Interviewer: How does a binder grip a surface where prolines and small hydrophobic side chains lie among charged groups that prefer water? That is the problem at this site on 2-C-methyl-D-erythritol 4-phosphate cytidylyltransferase from Actinomycetota.

The target is: MAGVIVGERRHPSTGRTRDGAAACHGPVRSSFVAAALGPTWAVVVAAGQGSRFGGAKQYAPLAGRRVLDWSIDAARTAAAGVVLVVPARRVGTAEPAADVVVAGGATRSASVRAGLACVPDDAGVVVVHDAARPLASAGLFGRVVDAVRAGADAAVPGVPVVDTIRRRDGRPVERDQLVAVQTPQAFRAAALRGAHVGQPEATDDATLVEAAGGRVVVVPGDPCNRKITDPADLLLAERLLSEGR

The starting nanobody is: QVQLQESGGGLVQPGGSLRLSCAASGLTSKDYAMGWFRQAPGKEREFVAMIYNGFPYTDYADSVKGRFTISRDNGKNTVYLQMDSLKPEDTAVYYCAAANQYRYEKGSEELIDSWGQGTQVTVSS

Modelled complex:
């Protein structure tokens, strides 16, 4: 097993201070220096169905391994445990690199909920990652986890938007204020669980956390961290891996 | 060619404050993270803080969290390190550093593209 456990927890001392009023000096608010969060768990979402590949893209070969194998390995660098969410027909298939395998739901949000239900109650940080992003680096996983442990409710990687963006009415949108988001996304476990109460739907979990009042931080992403959506994406990913990306 | 010029070092009593500045020239893109490393006598150079262009995200070494604040001057290529509650253990040469912000990994000295010459900070008891 290539899983290096990221078990080194740095606790702020519980001698954490208190702050009385906002804007007032002197007294230090203690909410930011509360006790350290529990361990990190990853939910790797691989529940997508058929595509141009003649099957689910997360199972396609990539440089001698399945696409999802790359994603699990990267998640393991930052997580003490990994929940793999698969199509229902694949639940019985052995997946030794994952700690838990669970069937996904009809939607992405339902699949995340299925995975989240298998994350231990003592987990402090949950990372949600799309199995179809095999090039996400260990460094990127670490970055999103670090941002949550520093106080964010959610951390989302972003990269620059390169195309000109216009509204449907033709008015331009200033793209310098925009990012295209990726996974892995990290969450304070309680915030993610709370955001899924009532079984809401969204394209990513950060949107749900923000809607529930959580603080979302955008961190630098990786332009090479592409989502595999068609065969051309696999060819590019193969080339990037052969060049040591 | 990117050049980094530090200033603001000096001698301060324990509990005191200093503000370091780093001015960058020769930057050809907006994709640079900038920040600080430090090297105490007889020790290896270690990460202190990093700020990223266009992102609200900042990184700090655990040893300085809550005491040091990194910031950037809007419209200028200048990064600051406000150092409060200084301790004798903070005594070191402080180096400004720049890296490609999309490839940089926290704490990675080998991913730094450019270094400043260093400025001495001494906290004497």
């Amino acid at each position: 097993m290539a899983g290096v456990i990221v078990g080194e927890r740095r606790h702020p001392s519980t001698g954490r201070t208190r702050d009385g009023a906002a804007a007032c000096h002197g007294p230090v608010r203690s909410s930011f220096v509360a006790a350290a969060l529990g361990p990190t768990w990853a939910v790797v979402v691989a529940a997508g169905q058929g595509s141009r590949f003649g099957g689910a893209k997360q199972y396609a070969p990539l440089a001698g391994r399945r696409v999802l194998d790359w994603s699990i390995d990267a998640a393991r660098t930052a997580a003490a445990g990994v929940v793999l969410v698969v199509p229902a027909r694949r639940v019985g298939t052995a997946e030794p690199a994952a700690d838990v395998v669970v069937a996904g739901g009809a939607t992405r949000s339902a699949s995340v909920r299925a995975g989240l239900a298998c994350v231990p109650d003592d987990a402090g940080v949950v990372v949600v990652h799309d199995a179809a992003r095999p090039l996400a680096s260990a460094g990127l996983f670490g970055r999103v986890v670090d941002a949550v442990r520093a106080g964010a409710d959610a951390a989302v990687p972003g990269v620059p938007v390169v195309d000109t963006i216009r509204r449907r009415d033709g008015r331009p949108v200033e793209r310098d204020q925009l990012v295209a988001v990726q996974t892995p996304q990290a969450f304070r476990a309680a915030a993610l669980r709370g955001a899924h109460v009532g079984q809401p739907e969204a394209t990513d979990d950060a949107t749900l956390v923000e809607a529930a009042g959580g603080r979302v931080v955008v961190v630098p992403g990786d332009p090479c961290n592409r989502k595999i959506t068609d065969p051309a994406d696999l060819l590019l990913a193969e080339r990037l891996l052969s060049e040591g990306r | 060619q990117v050049q980094l010029q530090e200033s603001g070092g000096g001698l301060v009593q324990p509990g005191g404050s200093l503000r370091l500045s780093c001015a960058a020239s020769g930057l050809t893109s907006k994709d640079y993270a900038m920040g600080w490393f430090r090297q105490a006598p007889g020790k290896e150079r270690e990460f202190v803080a990093m700020i990223y262009n266009g992102f609200p995200y900042t990184d700090y070494a655990d040893s300085v969290k809550g005491r040091f604040t990194i910031s950037r001057d809007n419209g200028k290529n200048t990064v600051y390190l406000q150092m409060d509650s200084l301790k004798p253990e903070d005594t070191a040469v402080y180096y400004c550093a720049a890296a490609n912000q999309y490839r940089y990994e926290k704490g990675s000295e080998e991913l730094i593209d450019s270094w400043g010459q260093g400025t001495q900070v001494t906290v004497s008891s």

Designer: Every binding effect and structure here comes from computation rather than experiment. Numbering runs sequentially along each chain, not by an antibody scheme. The binder has 125 residues, so any higher number belongs to the target.

Interviewer: In the first trial, how does Tyr57Phe, in the binder's CDR2 loop, affect the bound state?

Designer: It is predicted to be essentially unaltered, so the starting design stays. Either ring rests against the target's Arg143, Ala147, Val219 and Pro220, suggesting that the hydroxyl adds little.

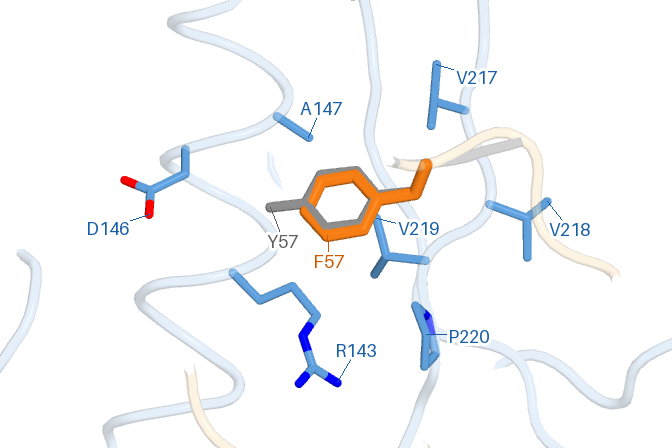
Tyr57Phe near target Arg143, Ala147, Val219 and Pro220, with the old side chain gray, the new one orange and target residues blue. Dashes in these pictures mark polar contacts in a single prediction; the text counts only contacts that most of the models share.

Interviewer: Is Phe55Ala + Pro56Arg + Tyr57Trp, all in CDR2, an improvement?

Designer: No, it's a predicted step backward. Phe55 originally covers the target's Gly158, Val179, Val218, Val219 and Pro220. Alanine could leave that hydrophobic patch bare, but the variant has no reliable placement, and no single replacement can be blamed.

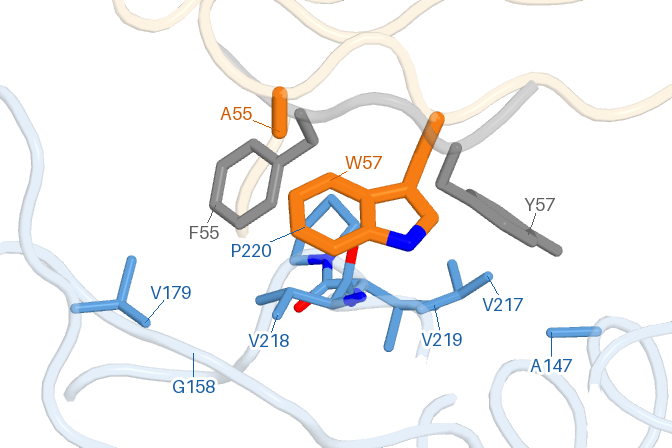
Tyr57Trp and Phe55Ala, laid onto the earlier design's pose, near target Ala147, Val218 and Pro220.

Interviewer: True or false: Pro56Asp alone changes binding very little.

Designer: False; predicted binding improves, and this becomes the best design so far. Proline grazes the target's Val218, while aspartate grazes Val217 and Val218. Such light contacts don't explain the gain.

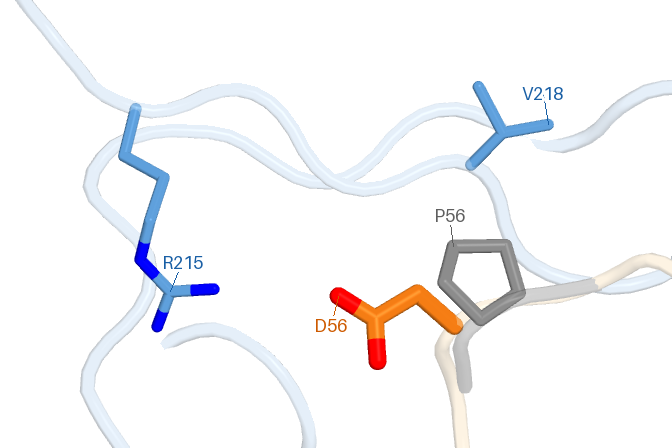
Pro56Asp beside target Arg215 and Val218.

Interviewer: On that background, what does Phe55Tyr + Asp56Thr + Tyr57Phe do to the bound state?

Designer: Its modelled stability is about the same, so these replacements aren't kept. Tyr55 hydrogen-bonds to the backbone of target Gly158, and Phe57 also reaches Val217, while Thr56 makes no lasting contact. Gains and losses may cancel.

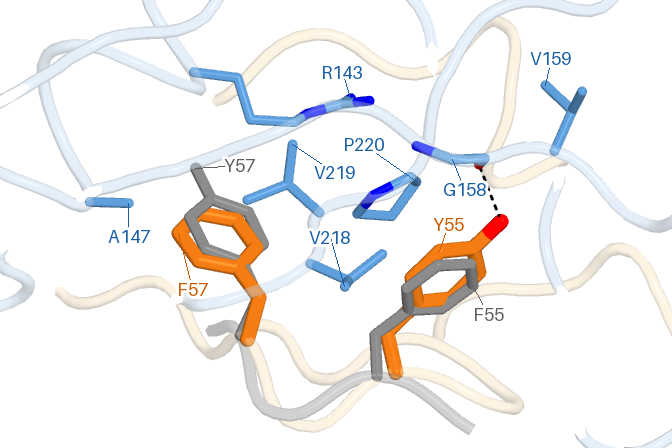
Tyr57Phe and Phe55Tyr near target Arg143, Gly158 and Pro220.

Interviewer: Does Tyr57Phe + Asp59Glu + Glu105Trp improve on the best design so far?

Designer: Yes, it's a predicted improvement, and all three carry forward. In CDR2, Asp59 sits near the target's similarly charged Asp146, whereas the longer Glu59 forms a salt bridge with Arg143. In CDR3, Glu105 only brushes target Ser137 and Arg143, whereas Trp105 lies against Gly139, Leu140, Arg143 and Asp222. Better charge pairing and broader burial probably help, though neither is isolated. The gain comes despite binder Arg103 nearing the target's positive Arg245.

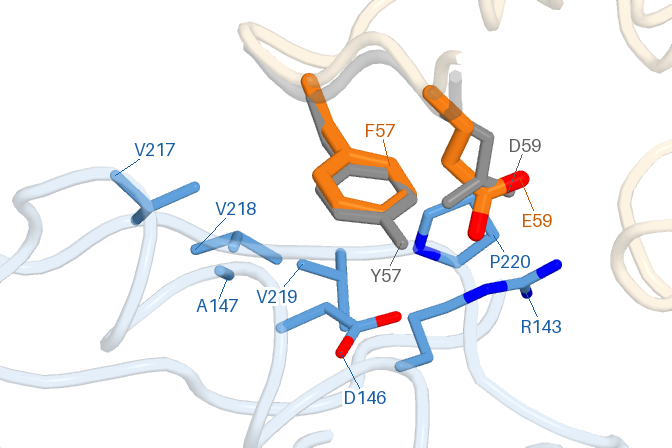
Tyr57Phe and Asp59Glu near target Arg143, Asp146 and Ala147.

Interviewer: True or false: Phe55Tyr, now by itself, makes little difference.

Designer: False; computed binding deteriorates. Tyrosine keeps phenylalanine's contacts with target Val218, Val219 and Pro220 and again bonds to the Gly158 backbone. That bond may not repay the cost of stripping water from the hydroxyl, a penalty that accompanying replacements could have masked earlier.

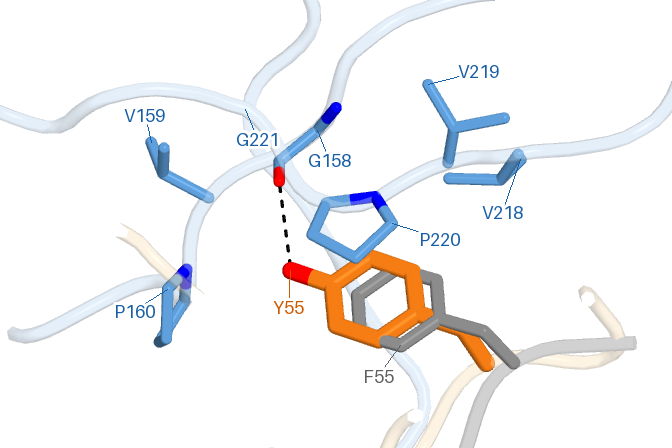
Phe55Tyr beside target Gly158, Val218, Val219 and Pro220.

Interviewer: How would you characterise the impact of Phe55Trp?

Designer: The modelled bound state is greatly destabilised, so Phe55 stays. Tryptophan adds contacts with target Gly158 and Val179, but the binder's Phe57 loses Ala147 and its Tyr102 loses Pro220. The bigger ring seems to fit at its neighbours' expense.

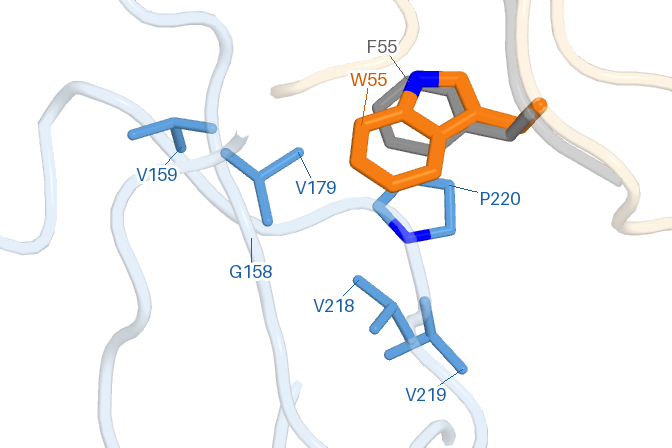
Phe55Trp near target Gly158, Val179 and Pro220, with the old binder laid onto the new pose.

Interviewer: Is Tyr52Asp + Phe55Trp + Asp56Ile an improvement?

Designer: No, it's a large predicted step backward, with no dependable bound arrangement. Tyr52, in CDR2, hydrogen-bonds to target Arg143 and leans on it and Pro220. Removing that ring may hurt, although Phe55Trp is already damaging alone.

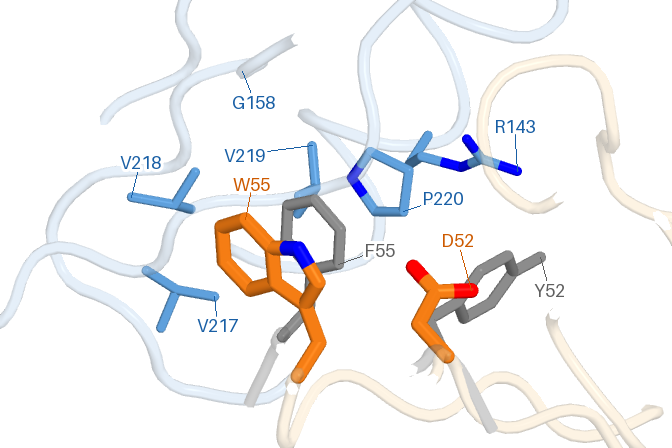
Phe55Trp and Tyr52Asp, laid onto the earlier design's pose, near target Arg143, Val218 and Pro220.

Interviewer: True or false: Asp56Tyr + Glu59Trp + Tyr102His leaves binding much as it is.

Designer: False; expected binding deteriorates sharply, and the new contacts are too uncertain to describe. Tryptophan cannot reproduce Glu59's salt bridge, and histidine offers a smaller, more polar ring where CDR3's Tyr102 meets target Pro160, Pro220 and Pro223. Either could matter, as could the bulk at binder position 56.

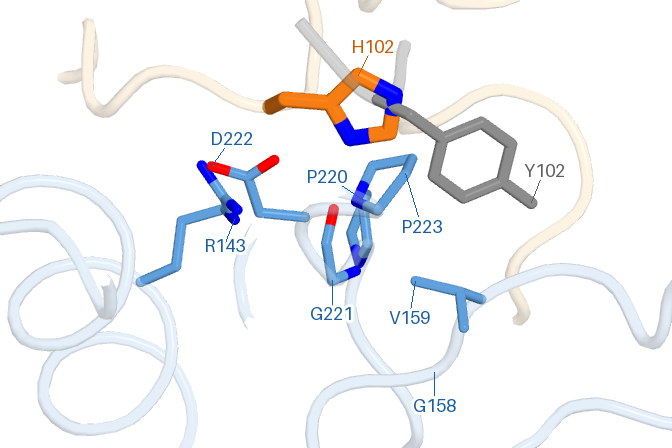
Tyr102His near target Val159, Pro220 and Pro223.

Interviewer: What happens to the bound state with Phe55Tyr + Tyr102Gln + Trp105Gln?

Designer: It is predicted to be destabilised. Tyr55 again bonds to target Gly158, but Gln102 loses Pro220, and Gln105 merely skims Arg143 where tryptophan covers a broad patch. Binder Tyr52 also stops resting against Arg143. Lost aromatic surface plausibly contributes, though Phe55Tyr is unfavorable by itself.

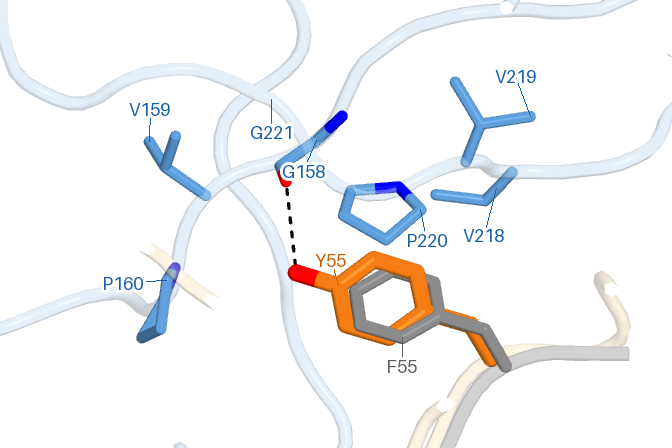
Phe55Tyr near target Gly158, Pro160 and Pro220.

Interviewer: Is Tyr52Phe + Glu109Ala + Leu111Asp better than the best design so far?

Designer: Yes, predicted binding improves, and all three are kept. Phe52 gives up the hydrogen bond to target Arg143 but still sits against it and Pro220. CDR3 positions 109 and 111 make no persistent target contact before or after. Binder Arg103 is no longer close to target Arg245, which may ease repulsion, but the responsible replacement is unclear.

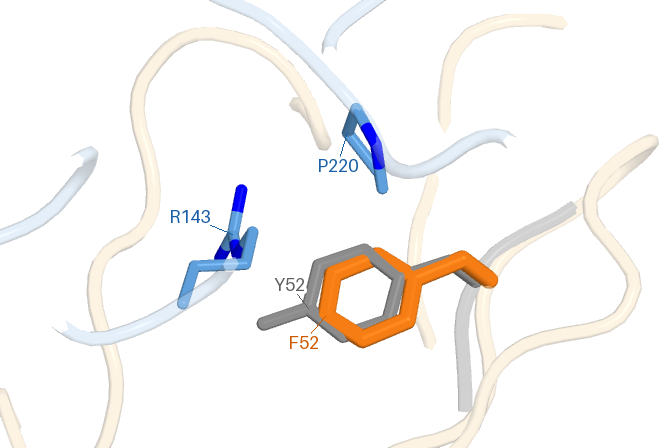
Tyr52Phe beside target Arg143 and Pro220.

Interviewer: True or false: Phe57Tyr + Tyr102Phe + Trp105Asp changes binding very little.

Designer: False; modelled binding deteriorates. The rings at binder positions 57 and 102 keep their partners, but Asp105 only grazes target Ser137 and Arg143. Losing tryptophan's cover over Gly139, Leu140 and Asp222 is the likeliest cause.

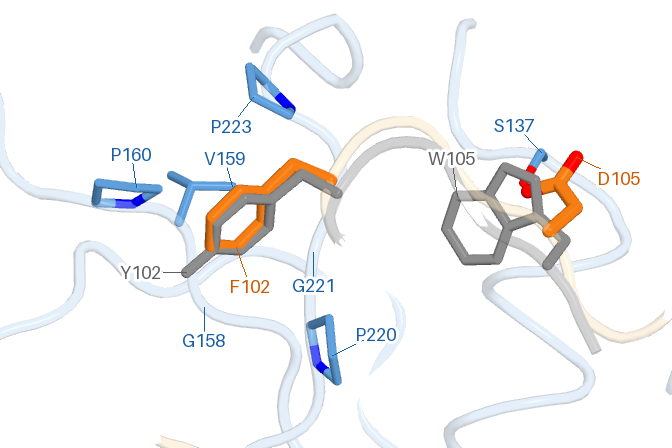
Tyr102Phe and Trp105Asp near target Ser137, Pro160, Pro220 and Pro223.

Interviewer: How does the bound state respond to Phe57Met + Tyr102Phe + Tyr104Phe?

Designer: It is strongly destabilised in the prediction. Met57 loses target Ala147, and binder Lys106 loses its salt bridge with Asp146, although Trp105 gains Gly221. Phe102 retains the proline contacts, and Phe104, in CDR3, retains the backbone hydrogen bond to Arg143. Flexible methionine may brace the interface less well than a ring, but the missing hydroxyls could matter too.

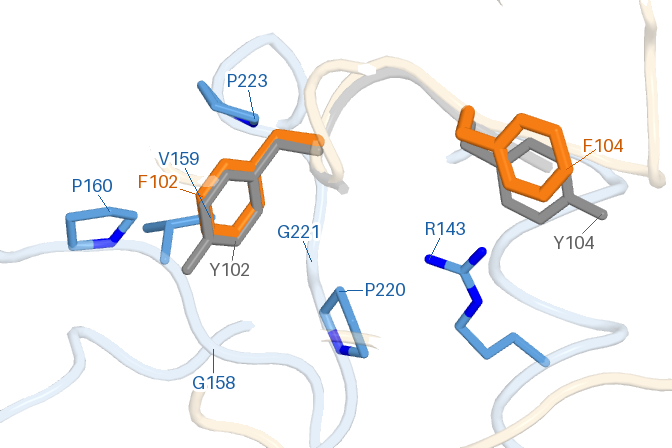
Tyr102Phe and Tyr104Phe near target Arg143, Pro160 and Pro223.

Interviewer: Is Asp31Thr + Phe52Leu + Tyr102Thr an improvement?

Designer: No, it's a major predicted setback, and the binder cannot be placed with confidence. Asp31, in CDR1, scarcely reaches target Pro160, whereas Phe52 and Tyr102 both press on Pro220. Removing both rings may undo that grip.

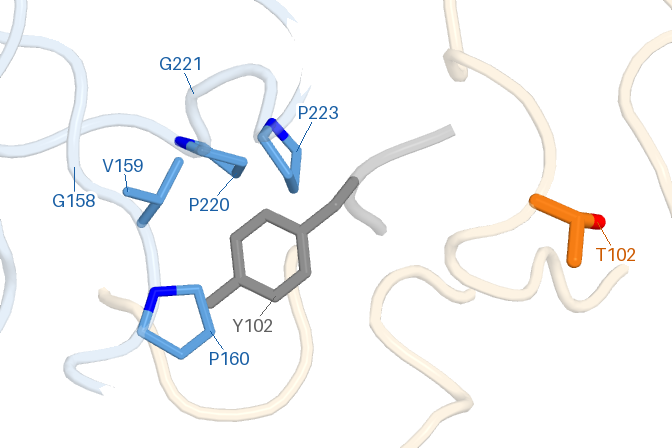
Tyr102Thr, laid onto the earlier design's pose, near target Pro160, Pro220 and Pro223.

Interviewer: True or false: Tyr104Asn has little effect on binding.

Designer: False; predicted binding deteriorates severely. The backbone hydrogen bond to target Arg143 gives way to contact with Arg245, and binder Trp105 loses Gly139, Leu140 and Asp222. Since phenylalanine preserves that bond, a ring at position 104 probably helps hold the loop in place.

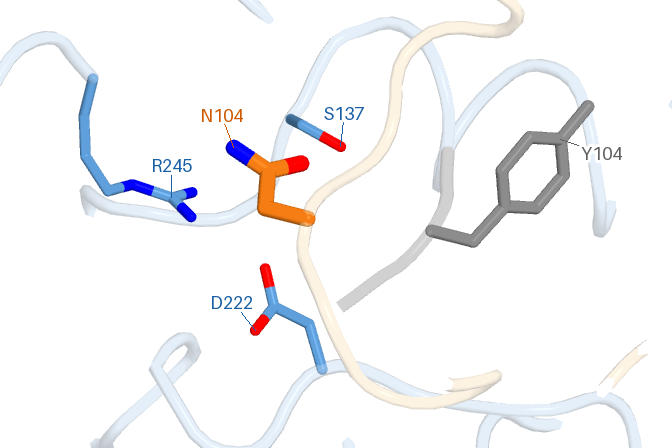
Tyr104Asn near target Ser137, Asp222 and Arg245, with the old binder laid onto the new pose.

Interviewer: Which design comes out best overall?

Designer: The one carrying Tyr52Phe + Pro56Asp + Tyr57Phe + Asp59Glu + Glu105Trp + Glu109Ala + Leu111Asp. It is predicted to bind far better than the start, with a confidently modelled interface.

Its sequence is: QVQLQESGGGLVQPGGSLRLSCAASGLTSKDYAMGWFRQAPGKEREFVAMIFNGFDFTEYADSVKGRFTISRDNGKNTVYLQMDSLKPEDTAVYYCAAANQYRYWKGSAEDIDSWGQGTQVTVSS

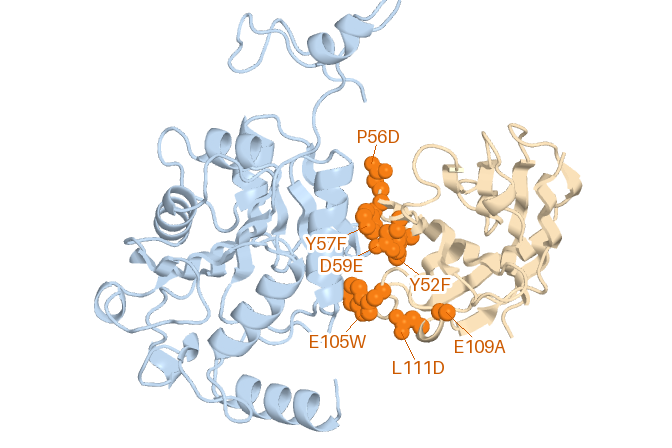
The whole final complex, with the target pale blue, the binder pale orange and side chains that differ from the start as orange spheres.

Interviewer: What does this target want from a binder?

Designer: The predictions favor aromatic rings gathered around target Pro220: phenylalanines at binder positions 52, 55 and 57, and Tyr102 across the neighbouring prolines. They also favor a ring at 104 and a broad tryptophan at 105, reaching target Gly139 and Leu140. Complementary charges complete the modelled interface, with binder Glu59, Lys106 and Lys30 pairing with target Arg143, Asp146 and Asp176, respectively. Aspartate is preferred to proline at binder position 56, for unclear reasons.

They argue against enlarging Phe55 or putting asparagine at 104 and, less directly because those replacements come in groups, against removing the rings at 52, 55, 57, 102 or 105. An extra hydrogen bond or contact does not guarantee better predicted binding here, especially when neighbouring rings lose their hold.